# A helical minibinder on geranylgeranylglyceryl phosphate synthase

The target, geranylgeranylglyceryl phosphate synthase (possibly one domain of it): MNVKETLHEKMKKGALHMTLIDPAKQEPKMAAKIGRTAFELGTDAIMVGGSTGVTQENLDATVLAIKKQVDIPVIYFPSGANAISPYVDAIYFMSMLNSRSIQLVVREQMLGAPIIRKLKVEPLSMGYIIVAPGMKVGEVGDAECIPRDDAKTAVAYALAAQYMGMGAVYLEAGSGAPQPVPEDMIRAVREAIDIPLLVGGGIRDAETAARIKRAGASIVVTGTIVENGNYHSRLDSIIKAIKN

The starting binder, a minibinder of 67 residues: MEGMTLEEALRAIAQALGEPVEEIRRRFEQAEDASGYIDLVLQFGQRTDDLQEYVEAVDAIFDAAEQ

A model of the two together, with the target as the first chain:
């Protein structure tokens, strides 16, 4: 089974959790330790990527180190056409739908596509939608962030993604956001689309993760919590809240 | 119809990056794995305005790397 099929089979049993590891935030050996811990606690996939500081060198080293420690998919979460890992199991082939820059909507994807075909790495198509405050990713991507009280605009972007044939939608509040994507927005988008719904940014505890799952997230993404020491207990509680 | 040769691709990359073609050739020849080729063509893609040339260079670089 490819990564898409593996994830779809898992989603039949309930919501999934994914752990995001930023290769710019630690050495590969530490990333591998974080990945192994997340795998043992029940995370369904490791995502590797970040908004700044990701290079071909640190990306590849991090991916290779993690893959030695886990038996779950390792997926590249790109910030642009600055690096493409040939060692990942799949790449989130995503368009930042509410970017003001054609570069983030389609141009960097066009530059990457011939390379991905040559490498034969599995692309996972995705509409990436930035919700206020957006944080660093909103700034770097020149996003017209969706106001937190504007669920209708989020639904319109999500429908556009589905009608364009994308395989998933990702609502992103931004790494380090003080609050996650609003529950009413998640619920409205869930009700409107049939494809998987990823939610990330601002999810720091089990209670929040449980609310995001109940609002309709197919996949809950957390990352910032592993950047601080003593993350094991918090990650464990988050994964348990999503998985049961 | 003839595709771009490796030498033509290296020249195009060198011109776009503002580097001597011998430096680009050295980077290609010293690449130990696909990561070196990927980095080279992505740098080219970020600098070039000629998309046909870019697509042809990707083919030429990867075909040459396969032997």

Nobody measured anything here: the complexes were modelled by computer, and the effects on binding were predicted by scoring those models.

## The site

The binder sat on a patch of the target with a greasy middle and polar edges. Target residues Ala81, Ala83, Ile84, Pro86, Leu111, Pro114, Ile115 and Leu119 supplied most of the grease. Around them lay the target's Gln56, Asp60, Asn82, Tyr87 and Lys118.

Two binder helices did the work. On helix 3, Ile38 and Leu42 covered the greasy middle, while Ser35 and Gln46 made hydrogen bonds to target Asp60 and the backbone of target Ala81. On helix 4, Tyr54 and Phe62 added aromatic contacts, and Asp59 and Asp63 paired with target Lys118. Asp33, in the loop before helix 3, hydrogen-bonded to target Tyr87.

## Helix 3 beside Gln56

The first variant carried two edits, Ile13 to Leu and Asp39 to Ala. It brought a plain predicted gain and became the best design so far. Residue 13 had no steady target contact before or after. Asp39 had packed against target Gln56; Ala39 only grazed Gln56 and Asn82. Ser35 switched its hydrogen bond from target Asp60 to Tyr87. Perhaps Asp39's charge, with no opposite charge among its contacts, had been a poor fit, but the edits came as a pair.

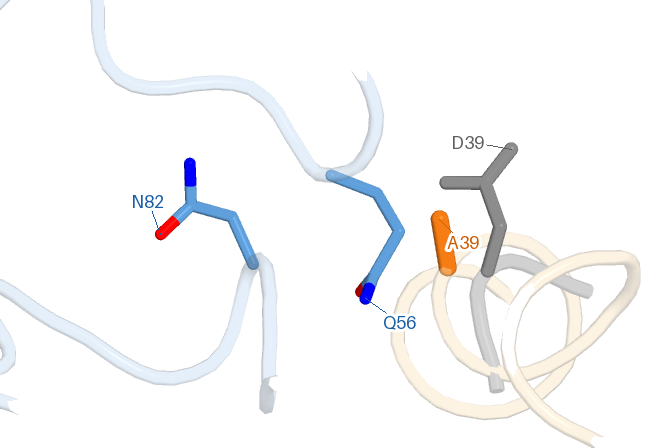
Binder Asp39 to Ala, old side chain gray and new one orange, with target Gln56 and Asn82 in blue. Dashes in these pictures mark polar contacts in a single prediction; some don't hold up in repeat predictions, and the text doesn't count them.

Next came Leu42 to Val with Tyr54 to Leu. Predicted binding was sharply reduced, and the best design so far stood. Leu42 had nestled among target Ala81, Asn82, Ala83, Ile84 and Ile115, and Tyr54 had packed on target Leu111 and hydrogen-bonded to its backbone. The variant's model was too uncertain to show what replaced those contacts. Leucine has no side-chain group for Tyr54's hydrogen bond, which may have contributed.

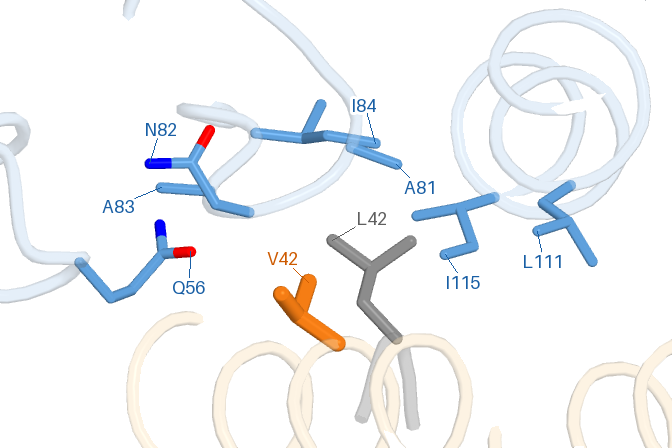
Binder Leu42 to Val, with target Gln56, Ala81, Asn82, Ala83, Ile84, Leu111 and Ile115.

Another variant combined Ala34 to Glu, Ala39 to Asp and Thr48 to Ile. The predicted effect was negative, a plain loss, so none of these edits was kept. Asp39 packed on target Gln56 again, and Glu34 now lay against target Leu119, where Phe62 lost its own contact. In the loop, residue 48 gained a backbone hydrogen bond to target Arg107. A charged glutamate against a greasy leucine is a plausible weakness, though not an isolated one.

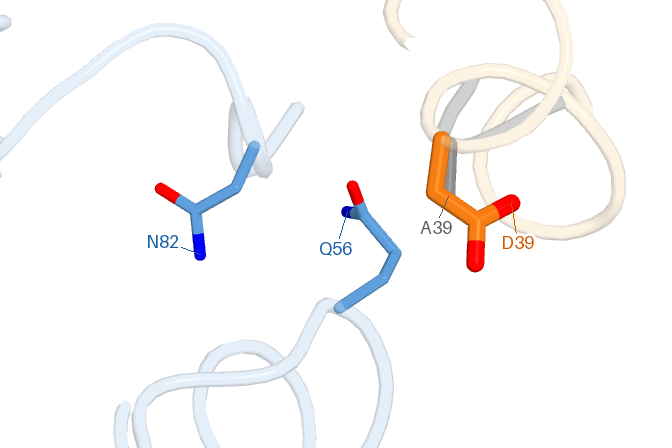
Binder Ala39 to Asp, with target Gln56 and Asn82.

Ser35 to Met and Ala39 to Val were then tried together. The result was a large predicted loss, and the best design so far did not change. Met35 packed on target Gln56 and Glu57, and Val39 also gained packing on Gln56. In exchange, the hydrogen bonds from Ser35 and Asp33 to target Tyr87 both vanished, and Ile38 let go of Gln56 and Ile84. Methionine cannot make serine's side-chain hydrogen bond, which may explain part of the drop.

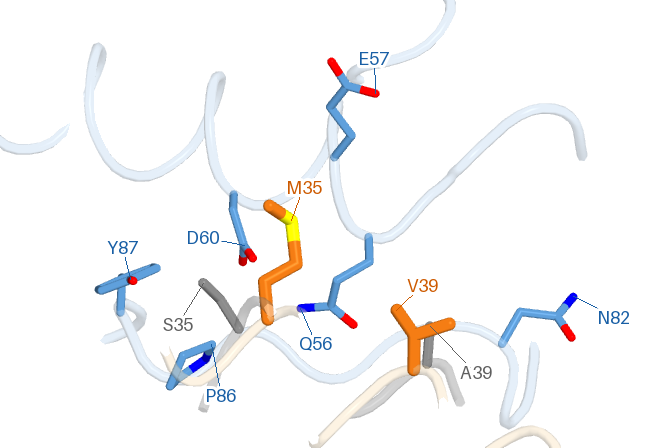
Binder Ser35 to Met and Ala39 to Val, with target Gln56, Glu57, Asp60, Asn82, Pro86 and Tyr87.

## The greasy middle and helix 4

In the next variant the edits were Ala39 to His, Leu42 to Phe and Phe62 to Trp. Together they were predicted to impair binding badly, and they were dropped. His39 still only brushed target Gln56 and Asn82. Phe42 gave up target Ala81 and Ile115 for Leu111 and Gly112, while Trp62 kept the contacts of Phe62. The larger ring at 42 may have suited this pocket less well than leucine.

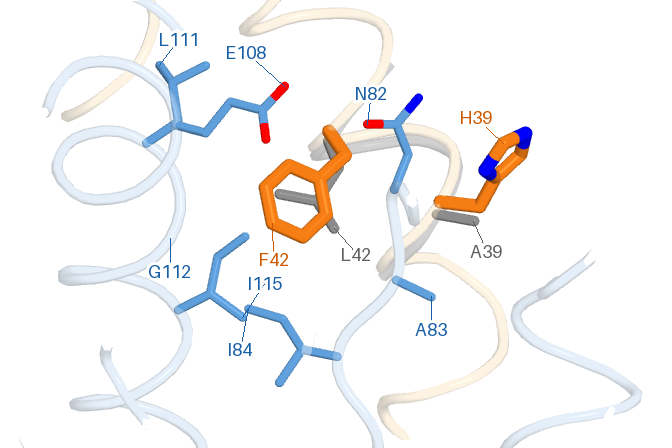
Binder Leu42 to Phe and Ala39 to His, with target Asn82, Ala83, Ile84, Glu108, Leu111, Gly112 and Ile115.

Leu51 to Val and Phe62 to Tyr followed. Predicted binding was reduced, plainly but not drastically, and the earlier design was retained. Val51 still packed on target Met110. Tyr62 held target Ile115 and Lys118 but lost Leu119, and Val58 lost Ile115. Tyrosine's added polar group may be less at home beside those greasy residues.

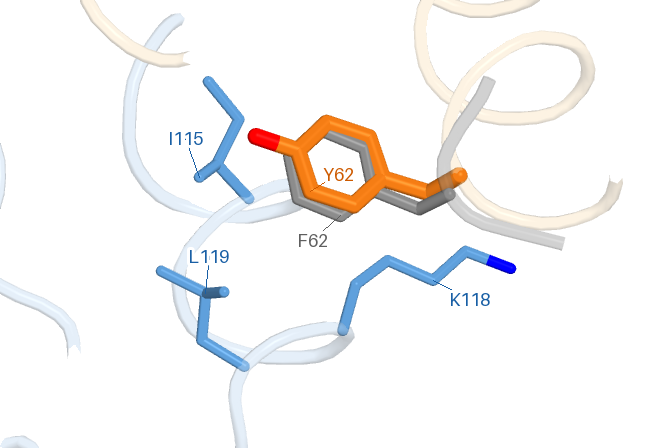
Binder Phe62 to Tyr, with target Ile115, Lys118 and Leu119.

A further variant paired Gln46 to Asn with Val58 to Arg. It showed a large predicted loss, leaving the best design so far in place. Gln46 had been lightly touching target Ala81 and Leu111, and Val58 had packed on Pro114 and Ile115. The new contacts could not be modelled reliably. One likely problem is arginine's charge in place of a greasy valine.

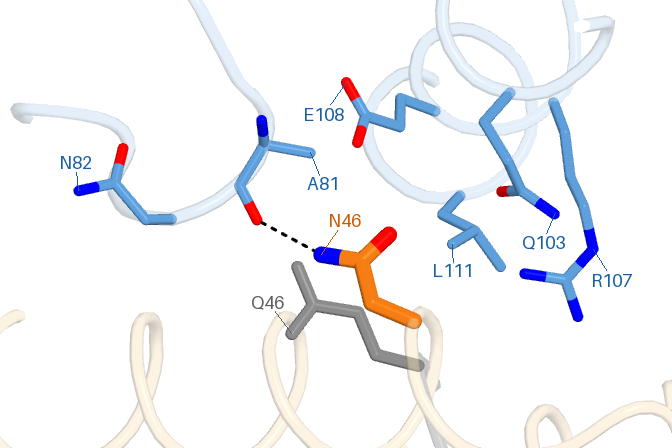
Binder Gln46 to Asn, with target Ala81, Asn82, Gln103, Arg107, Glu108 and Leu111.

Val41 to Tyr, Leu42 to Met and Tyr54 to Arg came as a trio. Predicted binding fell steeply, and the trio was discarded. Val41 had made light contact with target Ile115, next to Leu42's broad greasy footprint. No trustworthy model of the new interface emerged. Arg54 would have put a charge where an aromatic ring had packed on target Leu111, a possible cause among three.

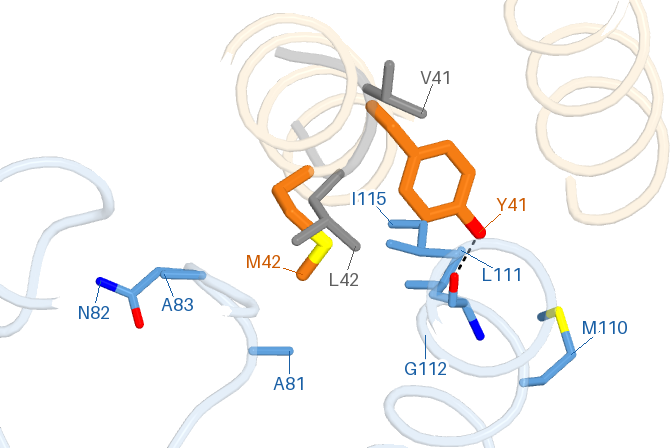
Binder Leu42 to Met and Val41 to Tyr, with target Ala81, Asn82, Ala83, Met110, Leu111, Gly112 and Ile115.

Then Leu42 to Ile, Gln46 to Leu and Phe62 to Trp were tested. Again the predicted loss was large, and the best design so far remained. Ile42 kept only target Asn82 and Ala83, Leu46 held nothing steadily, and Trp62 lost Ile115. Ser35 also lost its contacts with Pro86 and Tyr87. Isoleucine is as greasy as leucine, so shape may matter at 42.

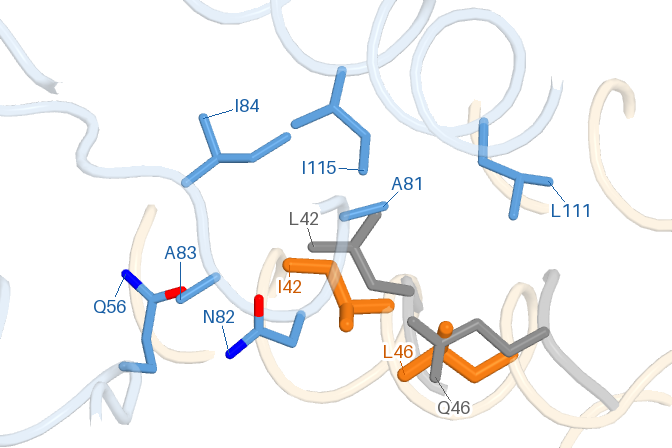
Binder Leu42 to Ile and Gln46 to Leu, with target Gln56, Ala81, Asn82, Ala83, Ile84, Leu111 and Ile115.

Ile38 to Lys, Ala39 to Pro and Leu42 to Ile made up another variant. It was predicted to bind far less well, and nothing was carried forward. Ile38 had packed on target Gln56, Ile84, Pro86 and Leu119. What Lys38 did instead is unknown, since the model was unreliable, but a charge is an unlikely match for that mostly greasy surface.

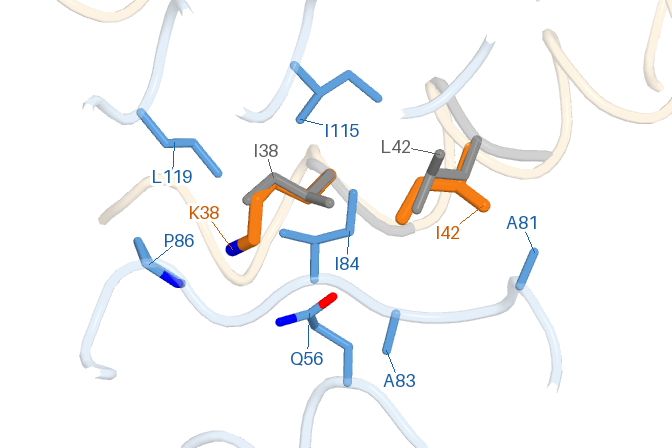
Binder Leu42 to Ile and Ile38 to Lys, with target Gln56, Ala81, Ala83, Ile84, Pro86, Ile115 and Leu119.

## Position 39 and the neighbouring loop

Here the edits were Ala39 to Gln, Leu51 to Pro and Glu53 to Ala. Predicted binding was plainly improved, and all three went into the new best design so far. Gln39 packed on and hydrogen-bonded to target Gln56, and its side chain also hydrogen-bonded to the backbone of Asn82. Ser35 returned to Asp60, and Ala34 to Pro86. Pro51 lost the contact with target Met110, while residue 53 had none to lose. A polar, uncharged glutamine seems well matched to this edge, although its share of the gain was not isolated.

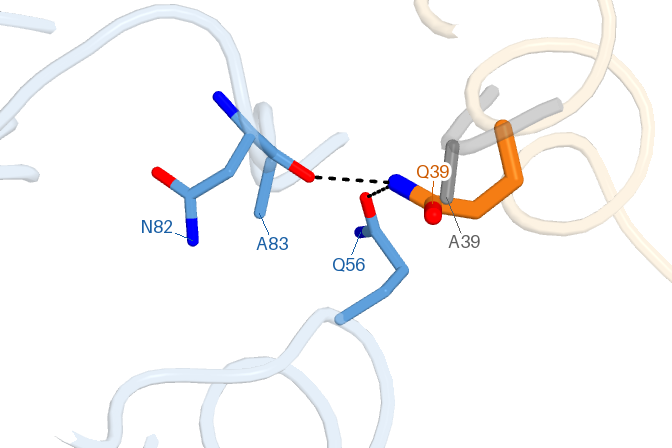
Binder Ala39 to Gln, with target Gln56, Asn82 and Ala83.

Asp33 to Tyr and Gln39 to Ala were tried next. This gave a plain predicted loss, and the best design so far held. Tyr33 merely skimmed target Tyr87, without Asp33's hydrogen bond. Ala39 still packed on Gln56 but made neither of glutamine's hydrogen bonds. Phe62 regained Ile115 and Leu119, yet that did not compensate. The lost hydrogen bonds are a reasonable explanation, with the blame unassigned between the two positions.

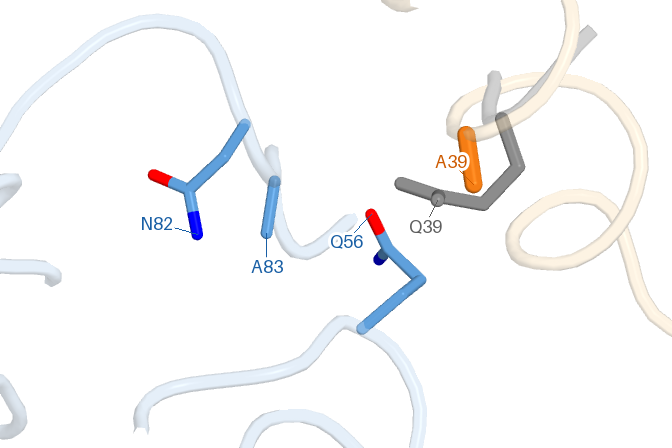
Binder Gln39 to Ala, with target Gln56, Asn82 and Ala83.

## Ile38 and its partners across both helices

One variant joined Ser35 to Asp, Tyr54 to Glu and Phe62 to Tyr. The predicted effect was strongly negative, and the edits were set aside. Ser35 had been hydrogen-bonded to target Asp60, so Asp35 would have brought two negative charges together, a likely handicap. The new interface itself could not be modelled with confidence.

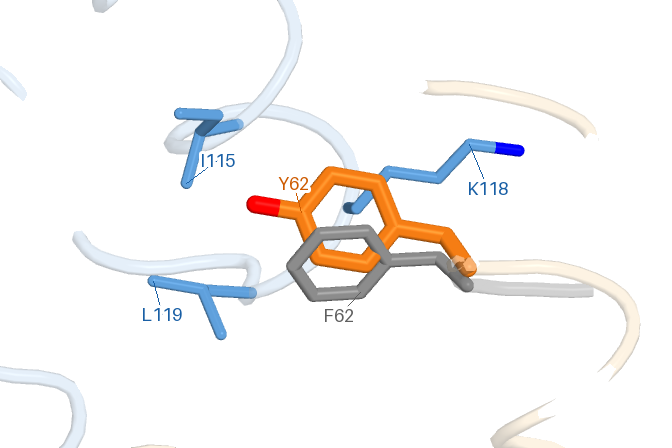
Binder Phe62 to Tyr, the variant laid onto the earlier design's pose, with target Ile115, Lys118 and Leu119.

Ile38 to Ala, Val41 to Phe and Asp63 to Met formed the next set. Binding was predicted to weaken greatly, and the best design so far was kept. Ala38 lost its packing on target Pro86 and Leu119, while Phe41 still met Ile115. Met63 had no steady contact where Asp63 had formed a salt bridge with Lys118. An uncharged side chain cannot make that pairing, which probably hurt.

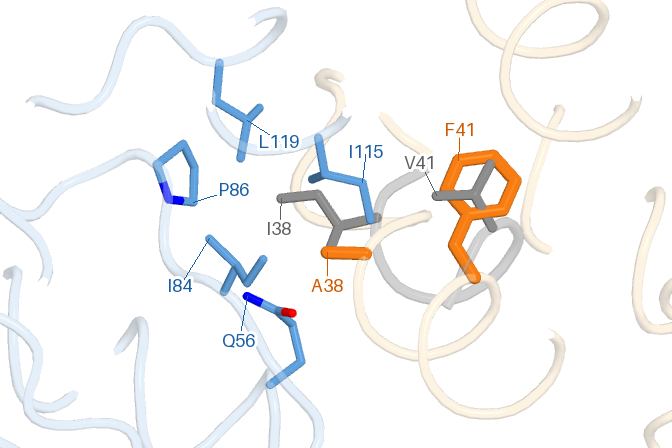
Binder Ile38 to Ala and Val41 to Phe, with target Gln56, Ile84, Pro86, Ile115 and Leu119.

With Ile38 to Val, Tyr54 to Trp and Phe62 to Leu, a large predicted loss appeared, and the design was not adopted. All three replacements were still largely greasy. With no dependable model of the new contacts, the reason stays open.

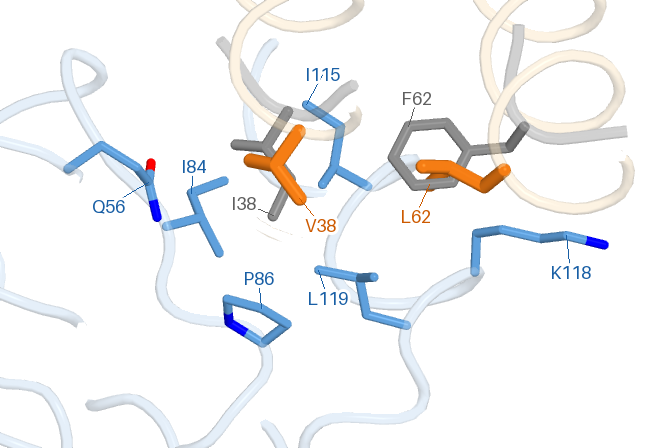
Binder Ile38 to Val and Phe62 to Leu, with target Gln56, Ile84, Pro86, Ile115, Lys118 and Leu119.

Ile38 to Val also appeared with Gln46 to Tyr and Phe62 to Lys. Predicted binding was again much reduced, and the best design so far was untouched. Gln46 had been hydrogen-bonded to the backbone of target Ala81, and Phe62 had packed on Lys118. The new contacts were unclear, but Lys62 beside target Lys118 would place like charges together.

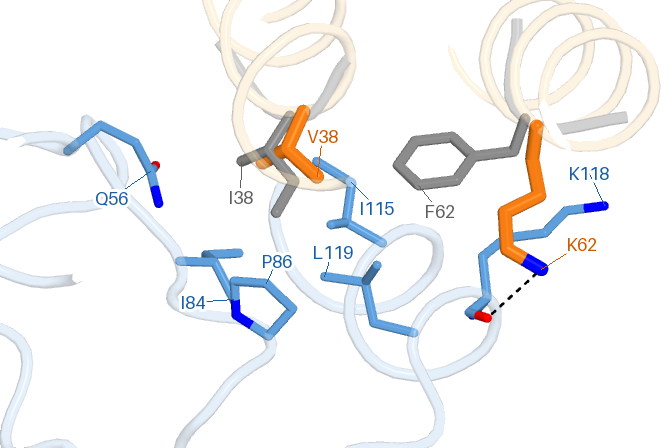
Binder Ile38 to Val and Phe62 to Lys, with target Gln56, Ile84, Pro86, Ile115, Lys118 and Leu119.

Asp33 to Leu, Ile38 to Ser and Tyr54 to Pro were combined as well. The outcome was a large predicted loss, and the edits were rejected. Leu33 could not have kept Asp33's side-chain hydrogen bond to target Tyr87, one possible factor. The model gave no firm view of what the three new residues did.

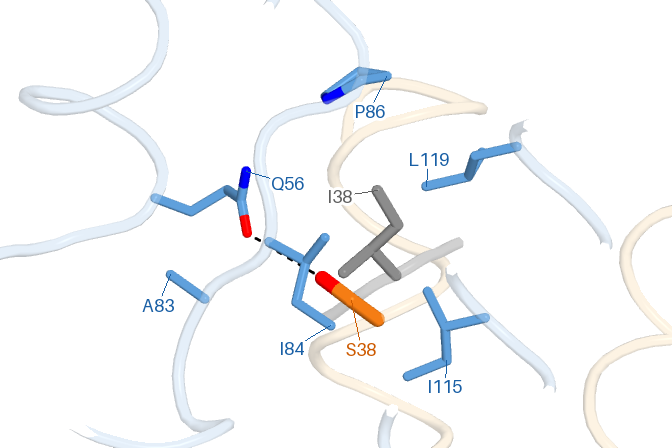
Binder Ile38 to Ser, with target Gln56, Ala83, Ile84, Pro86, Ile115 and Leu119.

## The whole interface

The overall best was therefore the variant that introduced Gln39, Pro51 and Ala53, on top of the earlier Ile13 to Leu. Its predicted gain over the starting binder was large: MEGMTLEEALRALAQALGEPVEEIRRRFEQAEDASGYIQLVLQFGQRTDDPQAYVEAVDAIFDAAEQ

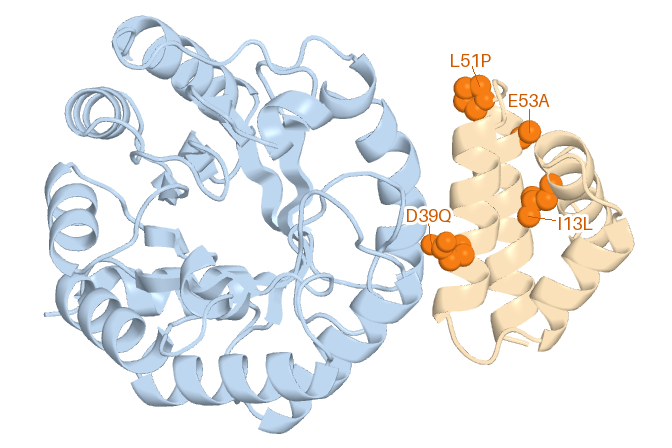
The whole final complex, target pale blue and binder pale orange, with side chains that differ from the start as orange spheres.

## What this target wants from a binder

The predictions favor a leucine at binder position 42 and an isoleucine at 38, set into the target's greasy middle. Every replacement tried at either position came with a large predicted loss, though always alongside other edits. They also favor Tyr54 against target Leu111 and Phe62 near Lys118, with the same caution.

At the edges, small or polar side chains fared best. Gln39 suited target Gln56 and Asn82 better than the alternatives tried, as far as combined edits can show. Ser35, Gln46 and Asp33 offered hydrogen bonds that their replacements did not visibly restore. Asp59 and Asp63 matched the positive charge of target Lys118, although Asp59 was never edited.

What the predictions advise against is charge on the greasy surface, added positive charge near target Lys118, and added negative charge near target Asp60. Position 51 looks more forgiving: Pro51 lost its target contact in a variant that still improved. Because the edits came in groups, these are well-founded starting points for single-edit tests, not settled rules.